# Shaping a minibinder against a DUF1828 domain-containing protein

The surface this binder covers on the DUF1828 domain-containing protein is largely helical, with leucine, isoleucine and valine side chains interspersed with glutamates and lysines. The binder, 82 residues long, meets it with three helices.

Target sequence: MAIKLITPQMKDLALEYLLSSNSLEIDINNRELSQYCGCLPFQVGLILEEFEKIELLTIESTNDGMTVTISAKAYDMHTHGGFTAQEELLKANINKLGYELDVLSKELEPKHLEKVEKISSIAMAVLSALTLFKS

Starting binder: SRLEEIVRRARAYVGRIDRALQGAIRNGWMTQRTLDAVVRHLTAIVDDLEDPGPETDARLAAAEADFDEAMVDLYAFRLAQQ

Predicted starting complex, target first:
């Protein structure tokens, strides 16, 4: 069975849902949230766990479900365009750097060209690792 | 000189990579340890471009080893986030 990837769009929808209540403490129903995000219920659990790990919220589990407390970082993430915008900004910055280094390298002697090409290769390797689960 | 200008721009680009990847740390996509290794490696390359010699070569080799280890960790870190 193919593993369904958790996407930045799913995370943005989850964030939007959490922030739409106008409350800092929210009782979470995984079924309702999964329907809003267009994802599977177990994926909601993974998304919320990630959100807690990066301190967008804290989770308090109860016998009847869970309550999340929203942090200021969640509002900051949303204000900066969410997970989709952060990924697009990262891609754009790294790609622009690669292009600019390529332009500069055209004026280099062969011994210096190898070093500039290594800079570009490193930047692309990091980008590839960071975007491993996005295409 | 032309080389000095290229080195200056390369250092600026390393700074831009550092700032961009701070966003990745904020988003939970990588650790500061990994970013430090990346920046040290890029900086060592630029230093070697500016003033090649045994000392800069040694720093570059050490930075490359640290970077290779950090990239293994980054790949594993990202896989755990699926």
């Amino acid at each position: 069975m193919a593993i369904k990837l958790i996407t930045p769009q799913m995370k943005d929808l989850a964030l939007e849902y959490l922030l739409s209540s106008n409350s800092l403490e929210i009782d979470i129903n995984n079924r309702e949230l999964s329907q809003y995000c267009g994802c599977l219920p177990f994926q909601v659990g993974l998304i919320l766990e990630e959100f807690e790990k990066i301190e967008l919220l804290t989770i308090e589990s109860t016998n009847d479900g869970m309550t999340v407390t929203i942090s200021a970082k969640a509002y900051d993430m949303h204000t900066h365009g969410g997970f989709t915008a952060q990924e697009e900004l990262l891609k754009a910055n790294i790609n622009k750097l690669g292009y600019e280094l390529d332009v500069l390298s055209k004026e280099l002697e062969p011994k210096h060209l190898e070093k500039v090409e290594k800079i570009s290769s490193i930047a692309m390797a990091v980008l590839s690792a960071l975007t491993l689960f996005k295409s | 000189s032309r080389l000095e200008e290229i080195v200056r721009r390369a250092r600026a680009y390393v700074g831009r990579i550092d700032r961009a990847l701070q966003g990745a740390i904020r988003n939970g996509w990588m650790t500061q340890r990994t970013l430090d290794a990346v920046v040290r490696h890029l900086t060592a390359i630029v230093d070697d471009l500016e003033d090649p010699g045994p000392e800069t070569d040694a720093r570059l080799a050490a930075a490359e080893a640290d970077f290779d280890e950090a990239m293994v960790d980054l790949y594993a870190f990202r896989l755990a986030q699926q």

All structures and binding outcomes here are computed rather than measured. Each trial mutates the incumbent, the best binder so far, and its mutations carry forward only if the prediction improves.

## Trial 1: p.Tyr13Arg, p.Leu49Phe, p.Leu79Ala

Together, p.Tyr13Arg, p.Leu49Phe and p.Leu79Ala are predicted to diminish binding. The binder shifts, and although its Phe49 reaches more target residues than leucine does, Ala79 lets go of target Phe133. Binder Arg13 lands near the like charge of target Lys96, and binder Arg16 loses its salt bridge to target Glu100. Any of these costs could contribute.

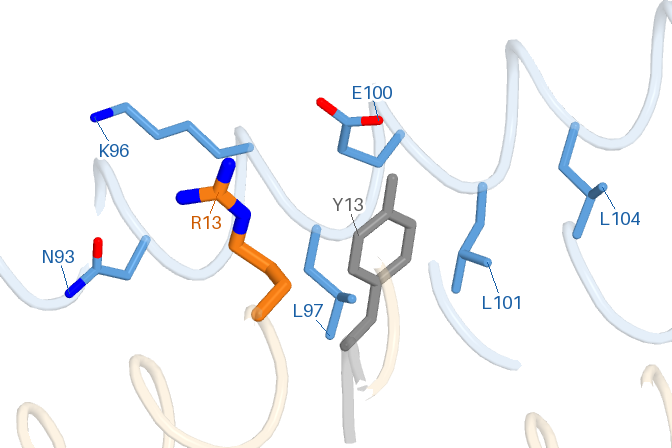
The p.Tyr13Arg site, with the old side chain in gray, the new in orange, and target residues including Lys96, Leu97 and Leu101 in blue. The close-ups each come from a single predicted structure, whose polar contacts are dashed; a bond that most other predictions lack is treated as absent in the text.

## Trial 2: p.Arg9Ser

Predicted binding is about the same with p.Arg9Ser. Arginine rests against target Leu104, whereas the shorter serine only grazes it, suggesting that this contact contributes little.

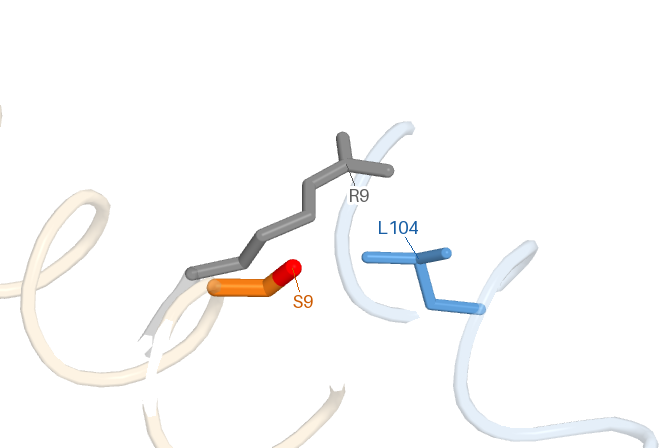
The p.Arg9Ser mutation beside target Leu104.

## Trial 3: p.Trp29Phe, p.Leu49Phe

The variant with p.Trp29Phe and p.Leu49Phe is expected to be a weaker binder. The incumbent's Trp29 lies against target Gln86, Glu87 and Leu90, and its Leu49 against target His112 and Lys115. The variant cannot be placed reliably, so its contacts offer no explanation.

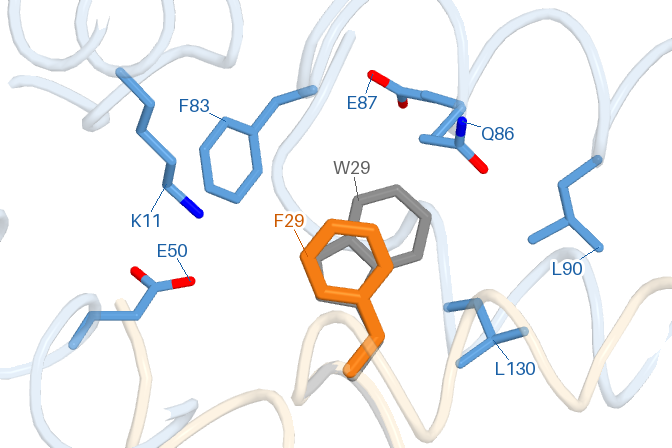
The p.Trp29Phe site, overlaid on the incumbent's pose near target Gln86, Glu87 and Leu90.

## Trial 4: p.Ala24Leu

On its own, p.Ala24Leu is predicted to diminish binding. Leucine keeps alanine's contact with target Leu130 and adds Leu90, but binder Leu21 comes away from target Val126. The extra bulk may disturb neighboring packing.

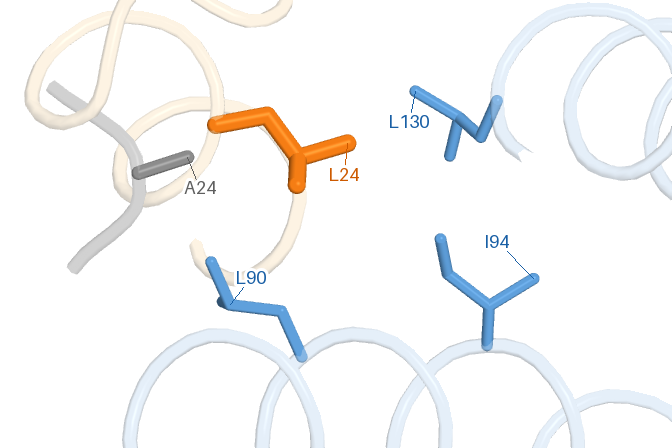
The p.Ala24Leu mutation among target Leu90, Ile94 and Leu130.

## Trial 5: p.Tyr13Arg, p.Ala20Ile, p.Arg78Ile

Combining p.Tyr13Arg, p.Ala20Ile and p.Arg78Ile is predicted to boost binding, and this variant becomes the incumbent. In a shifted pose, binder Arg13 trades tyrosine's contacts with target Leu97 and Leu101 for Val103 and Leu104, and forms salt bridges with target Glu100 and Glu107. Binder Ile20 fits against target Lys96, Leu97 and Glu100, where alanine only skims the surface. Binder Ile78 gives up a hydrogen bond to the backbone of target Leu130 for nonpolar contact with Ala129, Leu132 and Phe133.

No single mutation can take the credit. Notice that the same Arg13 meets a positive charge in trial 1 and negative ones here, so its value probably depends on the pose.

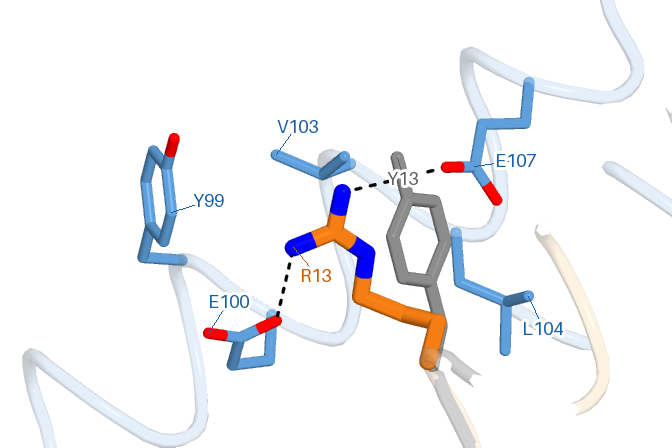
The p.Tyr13Arg site near target Glu100, Val103, Leu104 and Glu107, with the old binder overlaid on the new pose.

## Trial 6: p.Leu74Phe

With p.Leu74Phe, expected binding holds steady. The ring retains target Ala129 and also reaches Leu130, but binder Met30 loses that same leucine, so the changes may cancel.

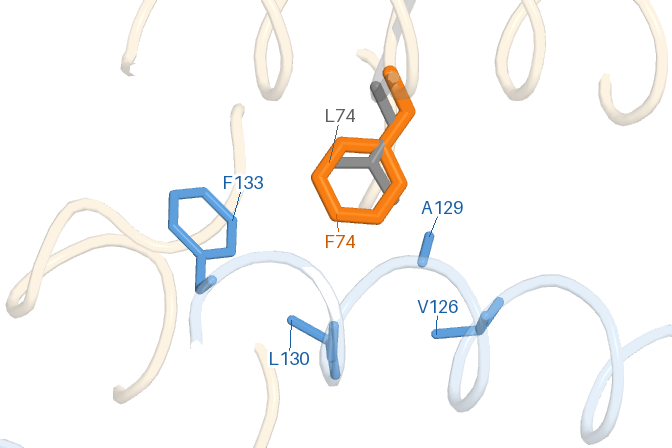
The p.Leu74Phe mutation near target Ala129 and Leu130.

## Trial 7: p.Ala61Glu

The p.Ala61Glu mutation leaves predicted binding essentially unchanged. Neither side chain at this position in the binder's third helix makes lasting contact with the target.

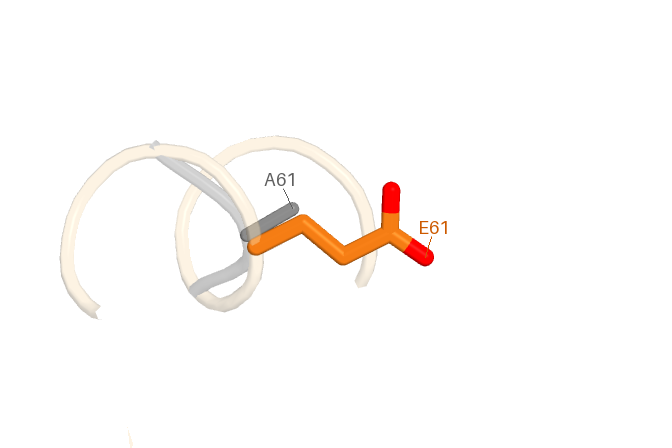
The p.Ala61Glu site, with no target residue close enough to draw.

## Trial 8: p.Arg13Gln, p.Arg16Gln, p.Tyr75Gly

A much weaker binder is expected from p.Arg13Gln, p.Arg16Gln and p.Tyr75Gly. Neutral glutamines cannot keep the arginines' salt bridges to target Glu100 and Glu107, and glycine abandons tyrosine's packing against target Ala129 and Leu132. A new bridge from binder Arg9 to target Glu107 apparently cannot compensate.

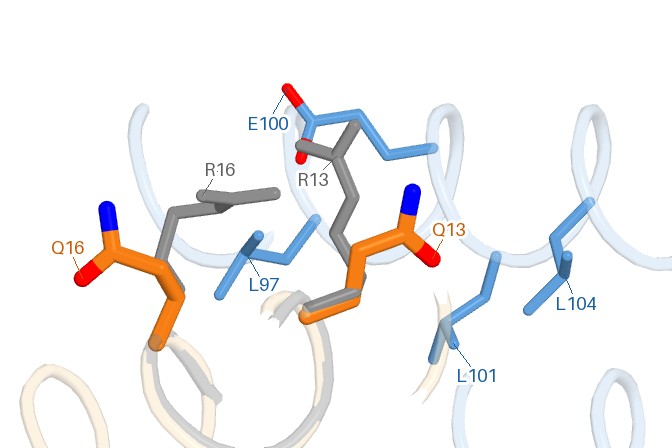
The p.Arg13Gln and p.Arg16Gln sites near target Glu100 and Leu104, with the old binder overlaid on the new pose.

## Trial 9: p.Gly23Ser

Little change in binding is predicted for p.Gly23Ser. Unlike glycine, serine brushes target Asn93, and binder Ile20 gains a backbone hydrogen bond to that residue, without evident benefit.

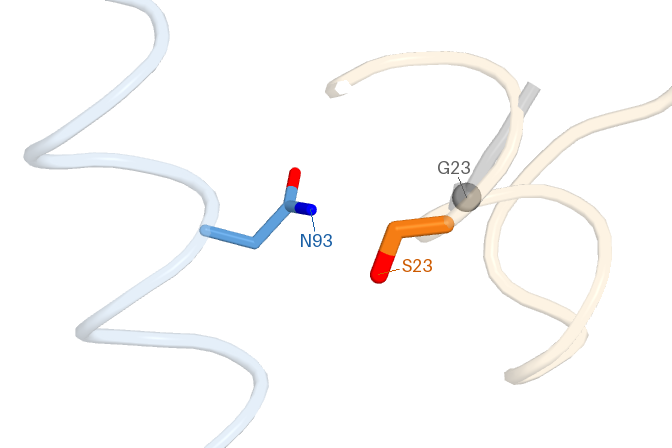
The p.Gly23Ser mutation beside target Asn93.

## Trial 10: p.Arg2Met, p.Arg9Tyr, p.Gln81Thr

The variant carrying p.Arg2Met, p.Arg9Tyr and p.Gln81Thr is expected to bind about as well as the incumbent. Methionine removes a positive charge near target Lys111, tyrosine skims target Glu107 just as arginine does, and threonine loosens contact with target Phe133. Small gains and losses may balance.

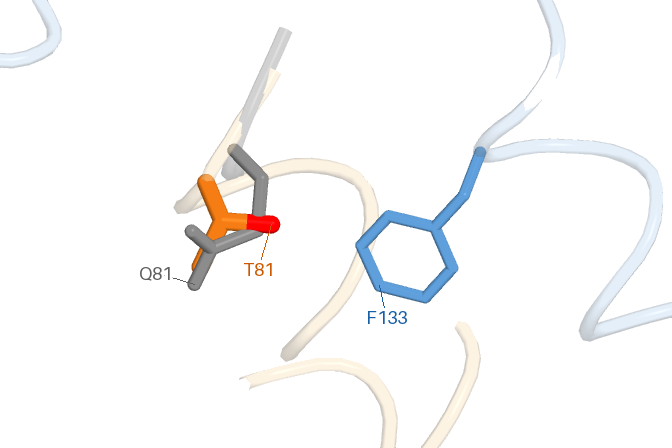
The p.Gln81Thr mutation beside target Phe133.

## Trial 11: p.Ala24Ile, p.Phe67Leu

Pairing p.Ala24Ile with p.Phe67Leu makes no appreciable difference to predicted binding. Isoleucine adds packing against target Asn93 and Leu130, while leucine keeps target Ile122 but loses the ring's reach to Ala125 and Val126. One mutation could be masking the other.

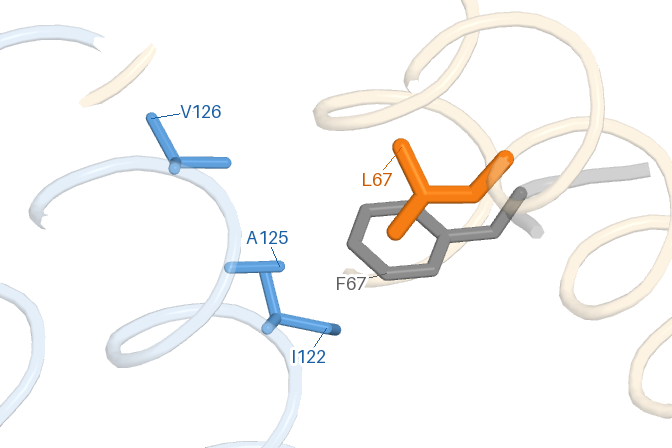
The p.Phe67Leu mutation facing target Ile122, Ala125 and Val126.

## Trial 12: p.Trp29Asp, p.His41Phe

With p.Trp29Asp and p.His41Phe, the design is expected to be a stronger binder, and both carry forward. In the binder's loop, Asp29 keeps target Leu90 and Phe133 while releasing Leu89 and Asn93, and nearby binder Asn27 gains a hydrogen bond to the backbone of target Gln86. On the binder's second helix, Phe41 retains target Ile122 and adds Lys118, whose long hydrocarbon stem can suit a nonpolar ring. Either mutation, or both, may be responsible.

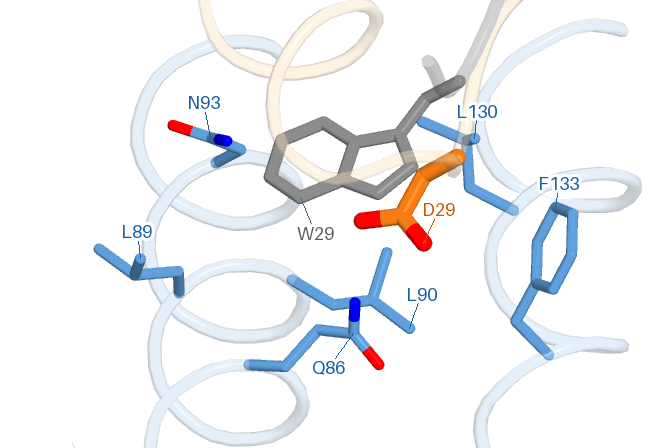
The p.Trp29Asp mutation among target Gln86, Leu89, Leu90, Asn93 and Phe133.

## Trial 13: p.Leu49Trp, p.Met71Trp

Introducing p.Leu49Trp and p.Met71Trp is predicted to diminish binding sharply. The incumbent's Leu49 sits against target His112 and Lys115, and its Met71 against target Ala125 and Val126. Tryptophan may be too bulky at either site, but there is no dependable pose to confirm this.

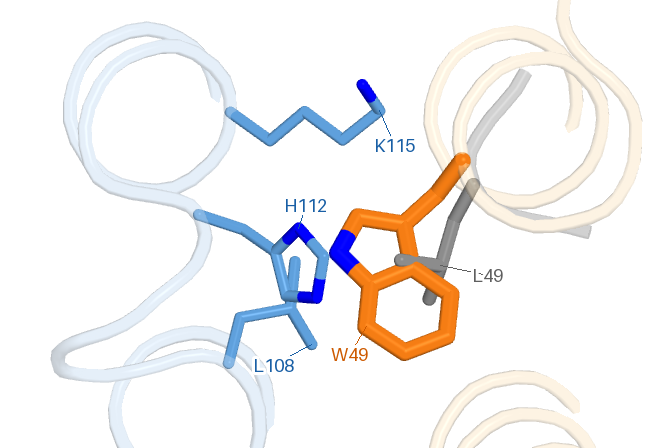
The p.Leu49Trp site, overlaid on the incumbent's pose near target Leu108, His112 and Lys115.

## Trial 14: p.Gly23Asp, p.Phe41Gly, p.Glu64Leu

The combination of p.Gly23Asp, p.Phe41Gly and p.Glu64Leu is expected to give a far weaker binder. Glycine removes the ring from target Lys118 and Ile122. Binder Leu64 touches both, but sacrifices glutamate's salt bridge to that lysine, while Asp23 finds no stable partner. The lost ring and charge pair are plausible causes.

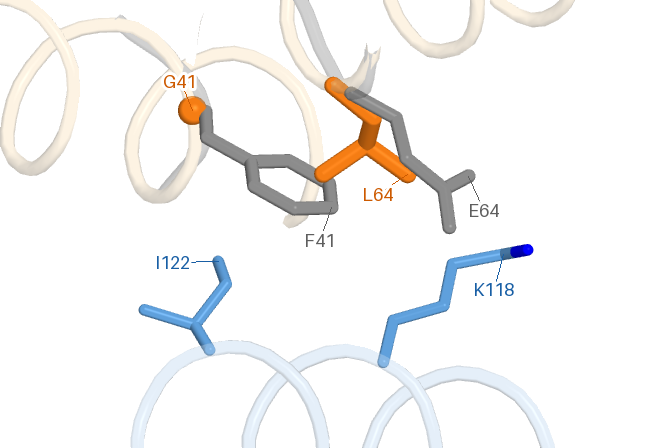
The p.Glu64Leu and p.Phe41Gly sites near target Lys118 and Ile122, with the old binder overlaid on the new pose.

## Trial 15: p.Asp29Asn

The single mutation p.Asp29Asn is predicted to boost binding and joins the incumbent. Both side chains touch target Leu90 and Phe133, and a neutral amide is probably easier than a charged carboxylate to place against these nonpolar groups. Elsewhere, binder Gln82 gains a backbone hydrogen bond to target Lys53, while binder Met30 leaves target Leu130.

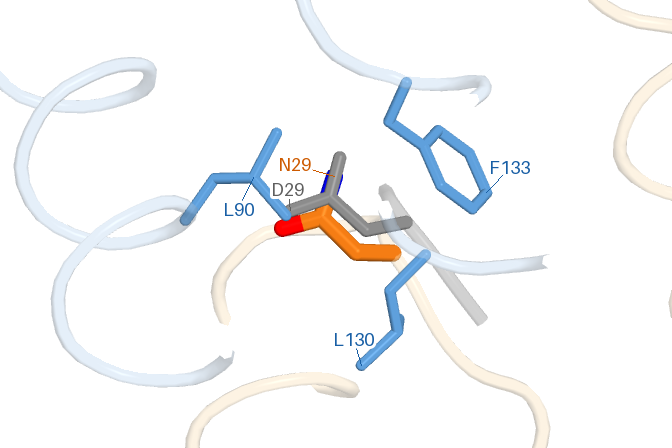
The p.Asp29Asn mutation near target Leu90, Leu130 and Phe133.

## Trial 16: p.Asn29Tyr, p.Tyr75Arg

Binding is predicted to diminish greatly with p.Asn29Tyr and p.Tyr75Arg. The pose moves, and binder Tyr29 makes new hydrogen bonds to target Lys4 and Glu87. However, binder Asn27 loses target Gln86, and binder Arg75 only grazes target Ser121 instead of covering Ala129 and Leu132. The new contacts seem a poor trade.

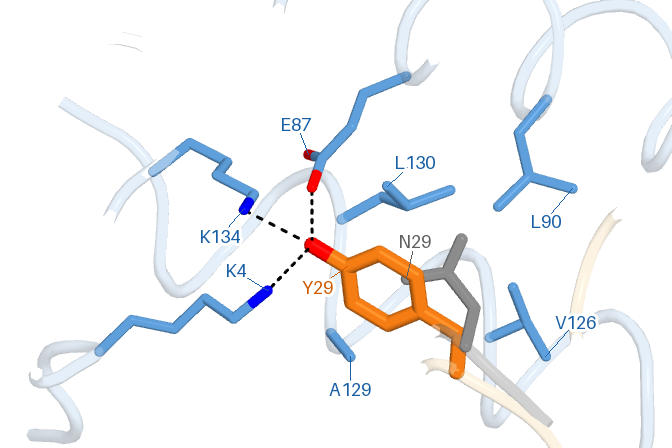
The p.Asn29Tyr site near target Lys4, Glu87 and Leu90, with the old binder overlaid on the new pose.

## Trial 17: p.Asn29Phe, p.Ile78Arg

The variant with p.Asn29Phe and p.Ile78Arg is expected to be a much weaker binder. Phenylalanine settles against target Leu89, Leu90 and Asn93, while arginine swaps isoleucine's broad packing for contact with target Leu130 and hydrogen bonds to the backbone there and at Ala129. Both positions lose target Phe133, which may explain the drop.

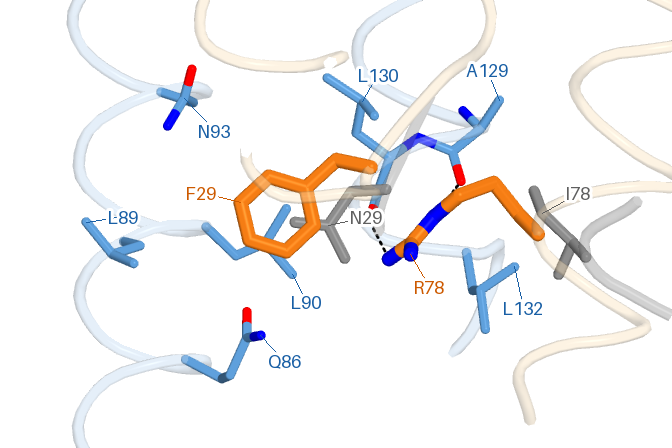
The p.Asn29Phe and p.Ile78Arg mutations near target Leu89, Leu90, Asn93, Ala129 and Leu130.

## Trial 18: p.Asn27Arg, p.Val38Trp, p.Glu64Asp

Together, p.Asn27Arg, p.Val38Trp and p.Glu64Asp are predicted to diminish binding substantially. Aspartate preserves the salt bridge to target Lys118, but arginine loses asparagine's hydrogen bond to target Gln86. Tryptophan reaches target Leu97 in a shifted pose, and binder Asn29 leaves target Leu90 and Phe133. Disruption around the binder's loop is a likely contributor.

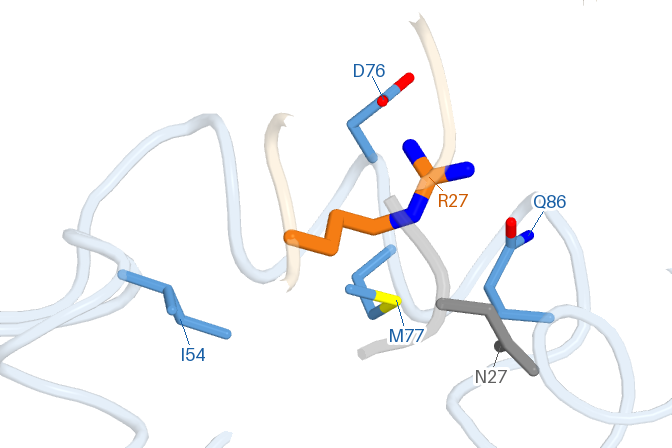
The p.Asn27Arg site near target Ile54, Asp76, Met77 and Gln86, with the old binder overlaid on the new pose.

## What this target wants from a binder

The best design comes from trial 15 and is expected to be a far stronger binder than the start. It carries p.Tyr13Arg, p.Ala20Ile, p.Trp29Asn, p.His41Phe and p.Arg78Ile.

Final binder: SRLEEIVRRARARVGRIDRILQGAIRNGNMTQRTLDAVVRFLTAIVDDLEDPGPETDARLAAAEADFDEAMVDLYAFILAQQ

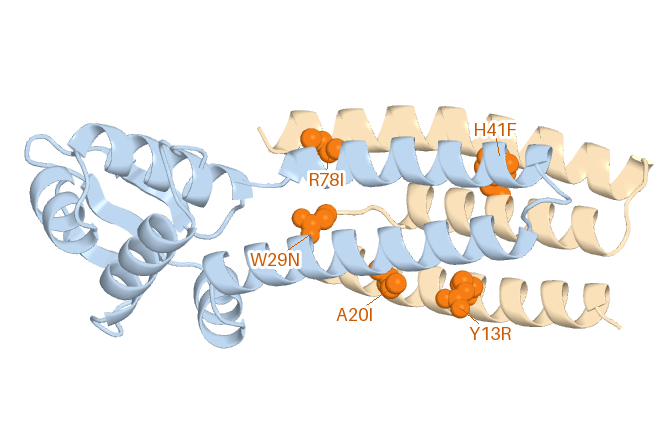
The final complex, with the target in pale blue, the binder in pale orange, and side chains that differ from the start as orange spheres.

The predictions favor complementary charges: binder Arg13 and Arg16 facing the target's Glu100 and Glu107 patch, and binder Asp48 and Glu64 facing target Lys115 and Lys118. They also favor nonpolar packing, with binder Ile20 against target Leu97, binder Phe41 against target Ile122, and binder Tyr75 and Ile78 over the target's Ala129, Leu132 and Phe133 patch. Most of this is inferred from contacts and grouped mutations.

The one isolated gain is neutral asparagine over aspartate at binder position 29, close to where binder Asn27 hydrogen-bonds to the target backbone. The predictions argue against phenylalanine or tyrosine at binder position 29, aromatics at 49, and glycine at 41 or 75, although each appears only alongside other mutations. Leucine at binder position 24 is unfavorable on its own. Across this surface, extra bulk seems worth adding only when the existing charge pairs and main packing contacts survive.